# Mutating a nanobody against an echinoidin-like protein

The target is an echinoidin-like protein from Diadema: MKLTIAFLVVLASYMAVGGQAYGCCPQYWTGFHGSCYRLFLAKKNWQEAENHCVRLGGHLTSVTSEAENDFLYNFWRDTFKTPSGWGFWIGYNDIRTERAWVWSDHSTLRAPYTKWRKNQPDNYKGSQNCGRMWYTGTTSDTARDWDDCSCGYLGNYICKLTF

The starting nanobody, numbered sequentially rather than by an antibody scheme: QVQLQESGGGLVQPGGSLTLSCAASGYTSRITVMGWFRQAPGKENEGVAAIFIIVDFTTYADSVKGRFTISRDNAKDTVYLRMNSLKPEDTAIYYCASAVESDSGTHLDRYWGQGTQVTVSS

Folding the sequences together gives this model.
Amino acid sequence: MKLTIAFLVVLASYMAVGGQAYGCCPQYWTGFHGSCYRLFLAKKNWQEAENHCVRLGGHLTSVTSEAENDFLYNFWRDTFKTPSGWGFWIGYNDIRTERAWVWSDHSTLRAPYTKWRKNQPDNYKGSQNCGRMWYTGTTSDTARDWDDCSCGYLGNYICKLTF
Amino acid sequence: QVQLQESGGGLVQPGGSLTLSCAASGYTSRITVMGWFRQAPGKENEGVAAIFIIVDFTTYADSVKGRFTISRDNAKDTVYLRMNSLKPEDTAIYYCASAVESDSGTHLDRYWGQGTQVTVSS
């Protein structure tokens, strides 16, 4: 009873605080600051991951702020219970035009947040590059950085509902 | 191609109600989201309500929550916006919009209706 009551109170407060911040998300989706996200354990190349998100009514996640970047890292880390690994695909890519990076959900320059690891993107292995969030350090490492890599690698991914 | 046709707009007194409808036609099997946007004179386009069909989820702007209800006819490609307790600030052109999975499945195409005027005045 005590734990159940605390759970319901937290959910109600979460739903009411900040207006629309985290009222509801679909079953199996996690809310953060008014958006809904889902991490997929299946491994897909970037385009197959984007296609899956598209079928669900969203895209591979954009990252528009440091807070969103930290949320996504923690969401991945808590699911895999590890501070390091390959990470996951994000929607940033230069597939259409080399070195012209865009979000697949069409989030644009109005929020020009980036978190590239030092010396990234390096356009490794040609014109088709896709962004991933990855982490090679300890939990004390504050750099939840992005890397570019070949869009053909298989990785986990996070979808974000958009409209 | 998807075509969207809105209907149900008009003039109503404050506190009144209206129901808008949006019928989708054409290549509708790939519609993933349907919803409503509005644009008041001199203001930017604003999201009002949406249904995410595949994940079965509805969402509303804060300004209309509790007053507006979006619903979908399960047998038809039609969504409705029931607007209750209307206020003068709800005056706008209301646009139906849809997100449609492309044939290749690689992106979402957005389609818009022509809009229907809702005017709330005493």

Every structure and binding effect described here is predicted by computation, not measured.

## Trial 1: F52L, S104R and R110F

Binder F52, in CDR2, rests against the target's last residues, L161, T162 and F163. In CDR3, S104 grazes target N51, while R110 contacts target F163 and hydrogen-bonds to its backbone.

The combination is predicted to be strongly deleterious, and no reliable binding pose emerges. Support for the target's C-terminus may be lost, though no single mutation can be blamed.

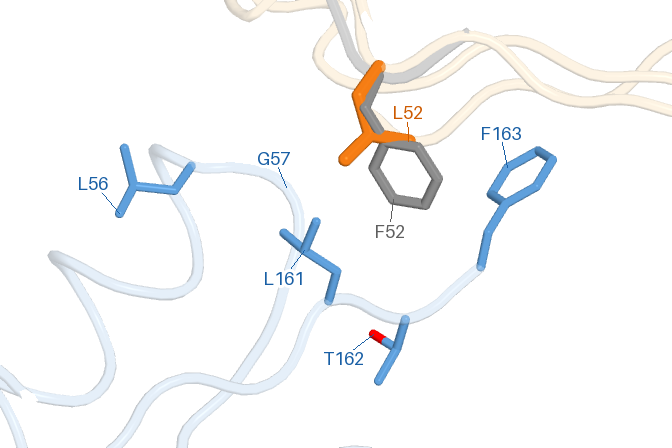
F52L overlaid on the earlier pose near target L161, T162 and F163, with the old side chain gray, the new one orange and target residues blue. These views use one predicted model apiece and draw its polar contacts as dashes; the text counts only contacts that most of the models share.

## Trial 2: F52Y

This mutation adds a hydroxyl to the binder ring that lies against target L161, T162 and F163. It is predicted to be neutral, and the starting design stays.

Y52 keeps target L161 and T162, trades F163 for G57, and hydrogen-bonds to the T162 backbone. Meanwhile, binder F57 loses target C36. The gains and losses may simply cancel.

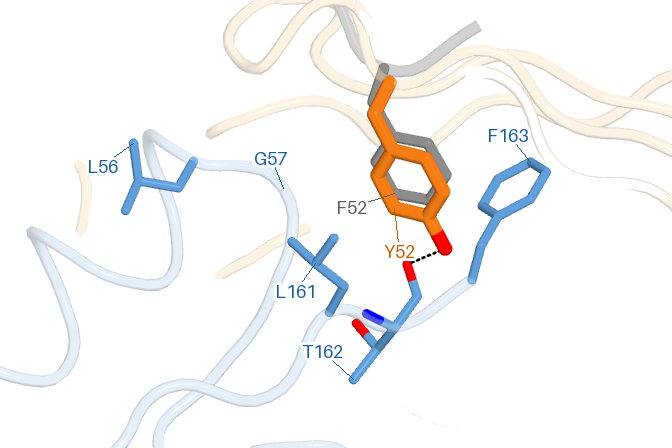
F52Y beside target L56, G57, L161, T162 and F163.

## Trial 3: G105L

Binder G105, in CDR3, only brushes N51 and V54 on a target helix. With leucine here, the design ranks lower than the start.

The pose shifts, and L105 makes just glancing contact with target N51, V54 and R55. The loop may give up glycine's flexibility without burying the new side chain in return.

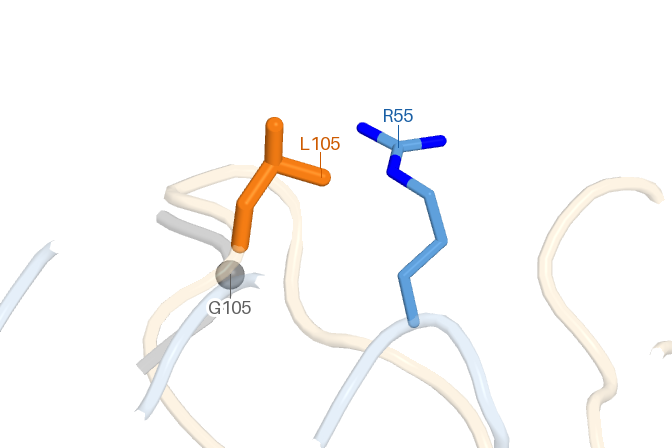
G105L near target R55, with the old binder overlaid on the new pose.

## Trial 4: F57E and S98R

Binder F57, in CDR2, covers target C24, C25, P26 and C36, and S98, in CDR3, skims target F163. The pair is computed to be highly unfavorable.

The variant cannot be placed with confidence. A carboxylate probably suits the nonpolar cysteine and proline patch poorly, but the bulky arginine could also be responsible.

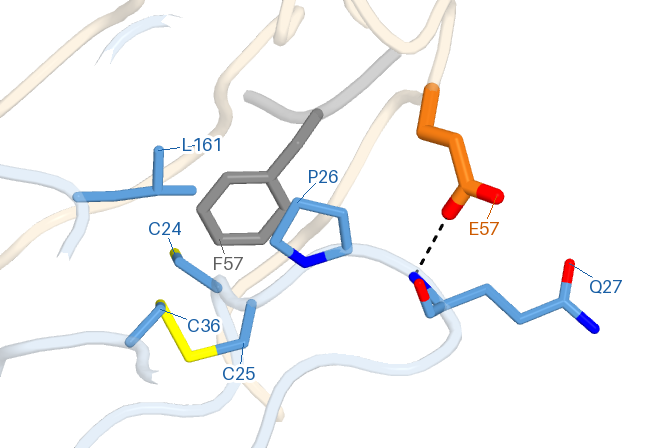
F57E with target C24, C25, P26, Q27, C36 and L161.

## Trial 5: F52L, T59N and A97V

Binder F52 contacts target L161 through F163, T59 in CDR2 has no consistent partner, and A97 in CDR3 lightly touches target F163. The variant ranks far below the starting design.

There is no dependable pose to inspect. F52L is shared with trial 1, which casts suspicion on the loss of the ring, although other mutations accompany it both times.

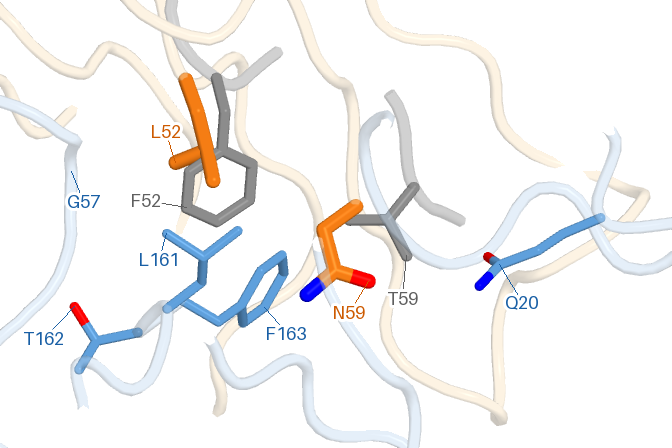
F52L and T59N with target Q20, G57, L161, T162 and F163.

## Trial 6: F57Y

The binder ring lying across target C24, C25, P26 and C36 gains a hydroxyl. The mutation is predicted to be beneficial, and this becomes the best design so far.

Y57 keeps those contacts and also reaches target L161. Tyrosine likely preserves the flat face that suits proline and cysteine side chains while covering a little more surface.

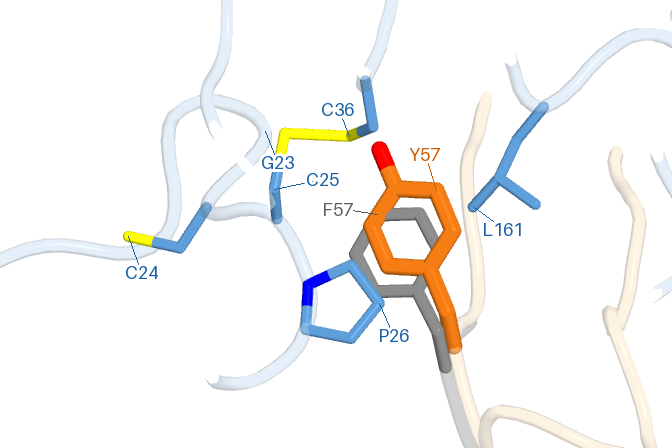
F57Y among target G23, C24, C25, P26, C36 and L161.

## Trial 7: A97M and H107F

In the best design so far, binder A97 sits against target F163, and H107, also in CDR3, grazes target V54. Together the mutations are predicted to be strongly deleterious.

M97 has no stable target contact, and F107 still only grazes target V54. Binder V33 and A99 both lose target F163, suggesting that methionine may disturb the pocket around that ring, though its effect is not isolated.

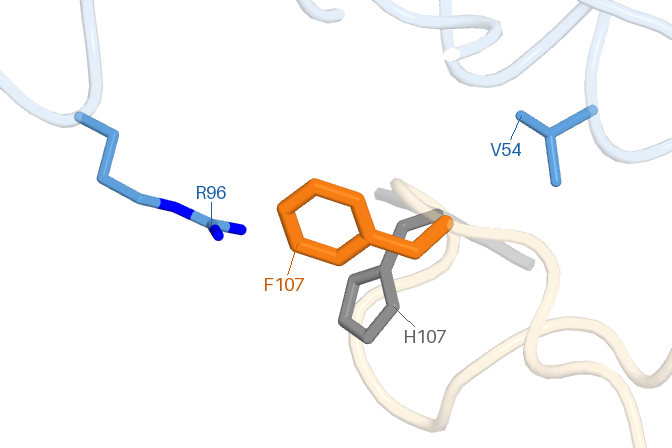
H107F with target V54 and R96.

## Trial 8: I54P, A99R and E101M

Binder I54, in CDR2, touches target L56. In CDR3, A99 touches target F163, and E101 lies against target V54 and R55. The set is computed to be favorable, and all three mutations are carried forward with F57Y.

P54 contacts target R55 as well as L56, R99 hydrogen-bonds to target H59, and M101 retains target V54 and R55. Binder R110 recovers the hydrogen bond to the target F163 backbone seen at the start. A stiffer CDR2, added hydrogen bonding or a less polar surface against the helix could each contribute.

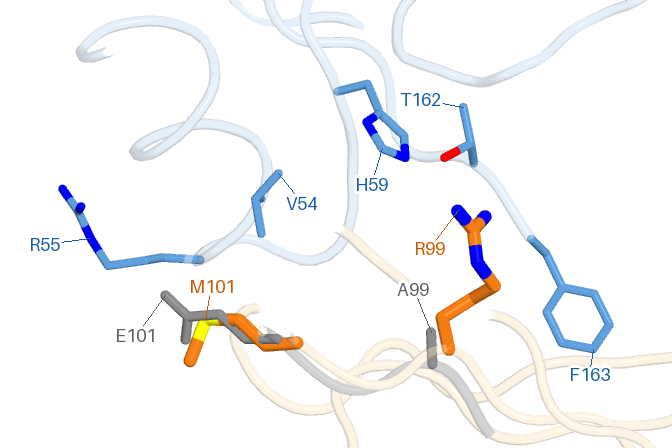
E101M and A99R with target V54, R55, H59, T162 and F163.

## Trial 9: A50V and R99W

Binder A50, in CDR2, lines the space around target F163, and R99 hydrogen-bonds to target H59. This variant ranks far lower than the best design so far.

No convincing pose is found. Valine may crowd the target's terminal ring, or rigid tryptophan may fail to fit where flexible arginine does.

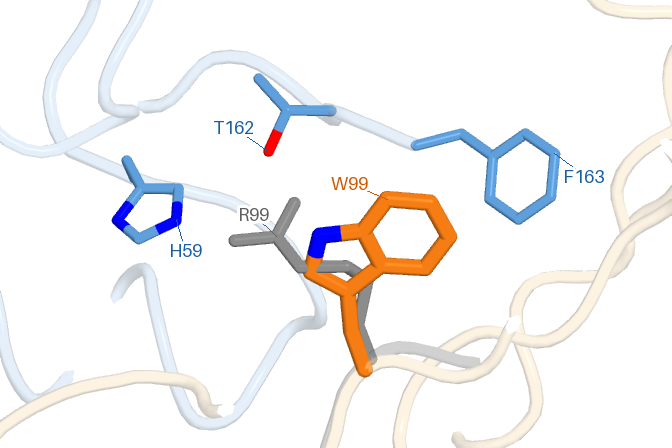
R99W overlaid on the earlier pose, with target H59, T162 and F163.

## Trial 10: F52I and P54K

Both positions are in the binder's CDR2, where F52 meets target L161 through F163 and P54 meets target R55 and L56. The computed effect is highly unfavorable.

The binder's placement becomes uncertain, as in the other variants lacking an aromatic residue at 52. Lysine also brings a positive charge near target R55, so repulsion is another possible cause.

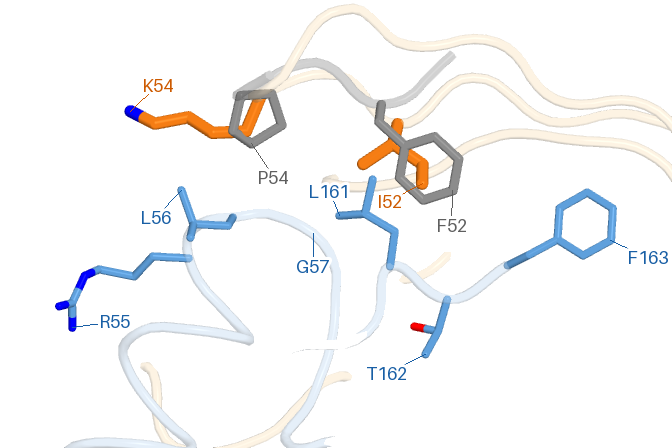
F52I and P54K with target R55, L56, G57 and L161 through F163.

## Trial 11: T32N

Binder T32, in CDR1, makes marginal contact with target V54 and G57. Asparagine is predicted to be neutral and is not kept.

N32 forms a hydrogen bond to the backbone of target V54. That bond may only repay the cost of taking water away from the polar groups involved.

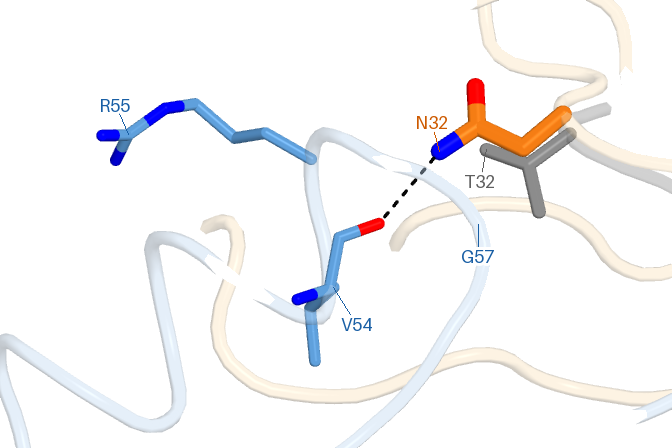
T32N beside target V54, R55 and G57.

## Trial 12: V55M and H107I

Binder V55, in CDR2, nestles among target P26, W29, L56 and L161, while H107 skims target V54. The pair is predicted to be strongly deleterious.

The nanobody adopts a different pose, in which M55 retains only target L56 and I107 contacts target H59. Methionine may be too long for the hollow that valine occupies, but either mutation could drive the rearrangement.

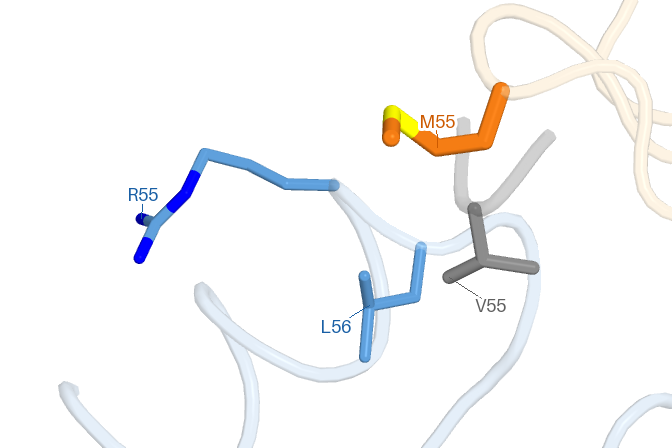
V55M near target R55 and L56, with the old binder overlaid on the new pose.

## Trial 13: M34K

Binder M34, in CDR1, has only a faint contact with target F163. Lysine at this position ranks far lower and leaves no trustworthy pose.

So small a contact does not explain the result. This residue usually points into a nanobody's core, where a charge could unsettle the fold beneath the binding surface.

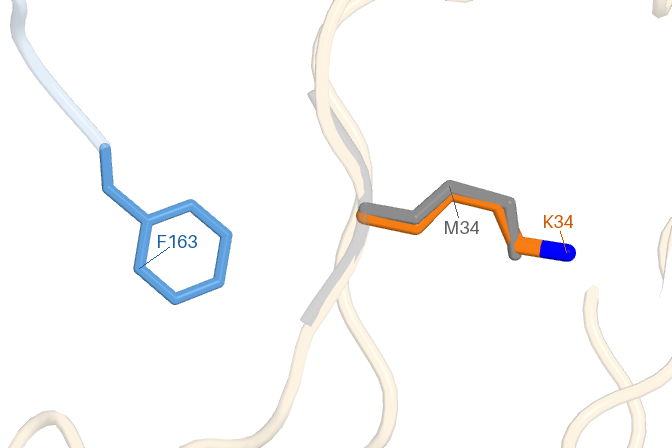
M34K overlaid on the earlier pose, with target F163.

## Trial 14: G35L and T58K

Binder G35, in CDR1, scarcely reaches target F163, and T58, in CDR2, has no lasting target contact. The variant ranks higher, and both mutations join the best design so far.

L35 presses against target F163, while K58 finds no steady partner. Binder R99 gains a hydrogen bond to the target T162 backbone, but binder V33 and F52 lose target F163, and binder V55 loses target W29. Leucine plausibly fills space that glycine leaves empty, although an indirect contribution from K58 cannot be excluded.

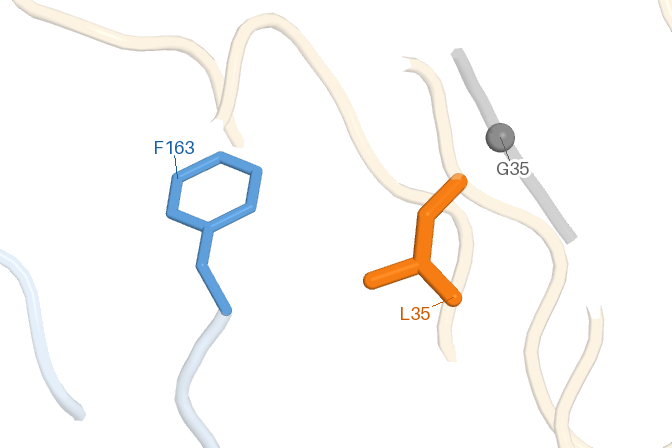
G35L beside target F163.

## Trial 15: L108I

Binder L108, in CDR3, leans on target V54 and H59. Replacing it with its isomer isoleucine is computed to be highly unfavorable.

I108 touches the same target residues, so the contacts leave the result unexplained. Branching closer to the backbone may strain the loop or spoil a close fit.

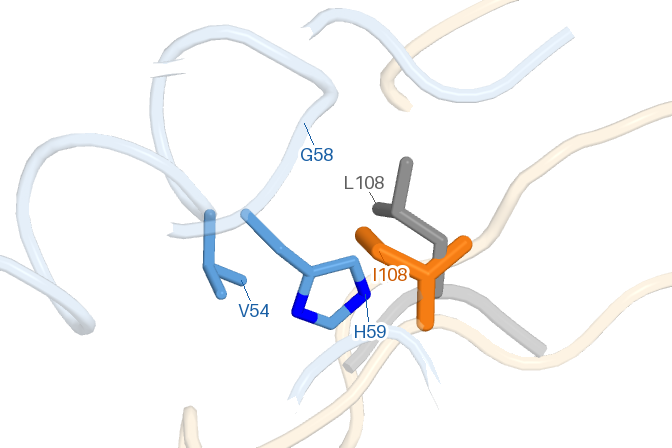
L108I with target V54, G58 and H59, the old binder overlaid on the new pose.

## Trial 16: L108F

The same binder leucine, against target V54 and H59, now becomes phenylalanine. The mutation is predicted to be strongly deleterious.

F108 keeps both partners and adds target G57. Binder V55 regains target W29, but F37 in the binder framework loses target F163. Taken with L108I, this suggests that the site depends on leucine's particular shape, and that hydrophobicity alone is not enough.

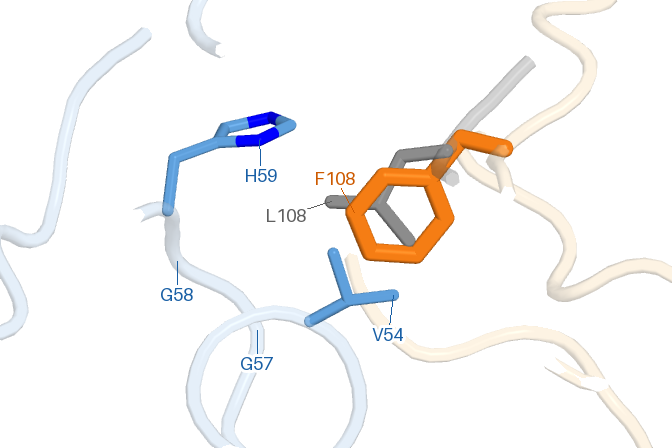
L108F with target V54, G57, G58 and H59.

## Trial 17: P54G and G105S

Binder P54 rests on target R55 and L56, and G105 brushes target N51 and V54. The variant ranks far below the best design so far.

The pose shifts, leaving G54 barely in reach of target R55 and L56, and S105 skimming target Q47, N51 and V54. Binder F52, V55 and T59 pick up target F163, W29 and Y22, respectively. However, binder F37 loses target F163, Y57 loses target C36, and R99 loses its bond to target T162. Swapping proline for glycine may loosen CDR2, while serine, like leucine earlier, may restrict CDR3.

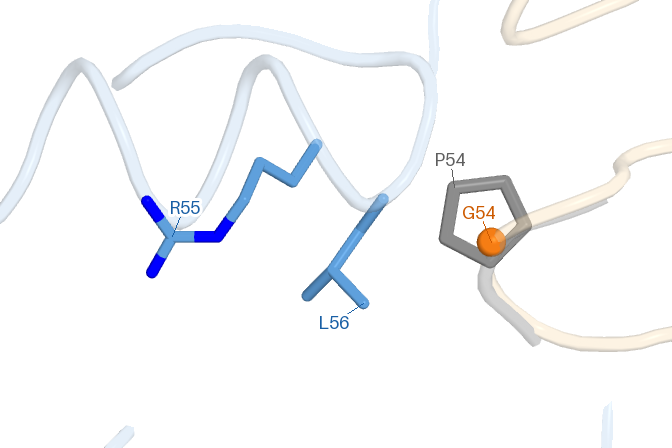
P54G near target R55 and L56, with the old binder overlaid on the new pose.

## Trial 18: M101V

Binder M101 spans target V54 and R55. Valine is predicted to be neutral, so methionine stays.

V101 contacts only target V54, which suggests that reaching target R55 from this position matters little.

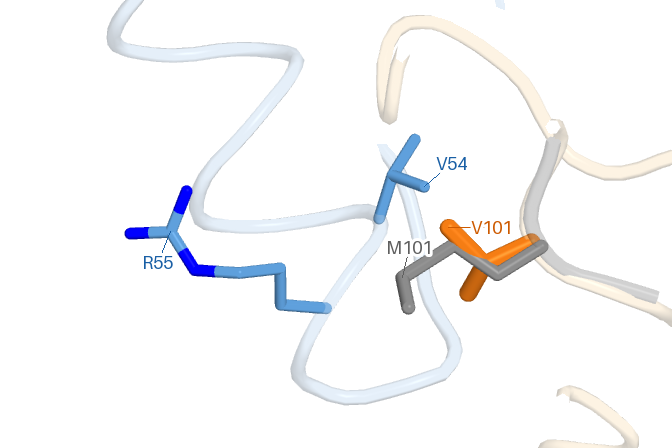
M101V beside target V54 and R55.

## The final design and what the target favors

The best design overall: QVQLQESGGGLVQPGGSLTLSCAASGYTSRITVMLWFRQAPGKENEGVAAIFIPVDYKTYADSVKGRFTISRDNAKDTVYLRMNSLKPEDTAIYYCASRVMSDSGTHLDRYWGQGTQVTVSS

It carries G35L, I54P, F57Y, T58K, A99R and E101M, ranks far higher than the start, and has a confidently predicted interface.

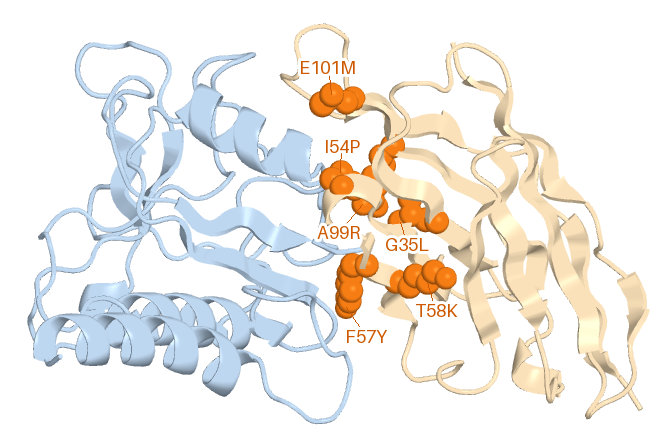
The final complex, with the target pale blue, the binder pale orange and side chains that differ from the start as orange spheres.

The predictions favor a largely nonpolar pocket for the target's terminal F163, formed by binder L35, F37, A50 and T59. Beside it, they favor an aromatic residue at binder position 52, against target L161 and T162. Tyrosine is preferred to phenylalanine at binder position 57, over target C24, C25, P26 and C36, and this is the only gain traced to a single mutation.

Along the target helix carrying V54, R55 and L56, the favored binder surface is nonpolar: P54, a compact V55, methionine or valine at 101, and specifically leucine at 108. Binder arginines supply the modelled hydrogen bonds, R99 to the target T162 backbone, and R110, in the final structure, to target H106 and the D105 backbone.

The predictions argue directly against lysine at binder position 34, leucine in place of G105, and isoleucine or phenylalanine at 108. Less certainly, because the evidence comes from combined mutations, they disfavor removing the binder's rings at 52 and 57, enlarging A50, V55 or A97, and replacing P54, R99, H107 or R110.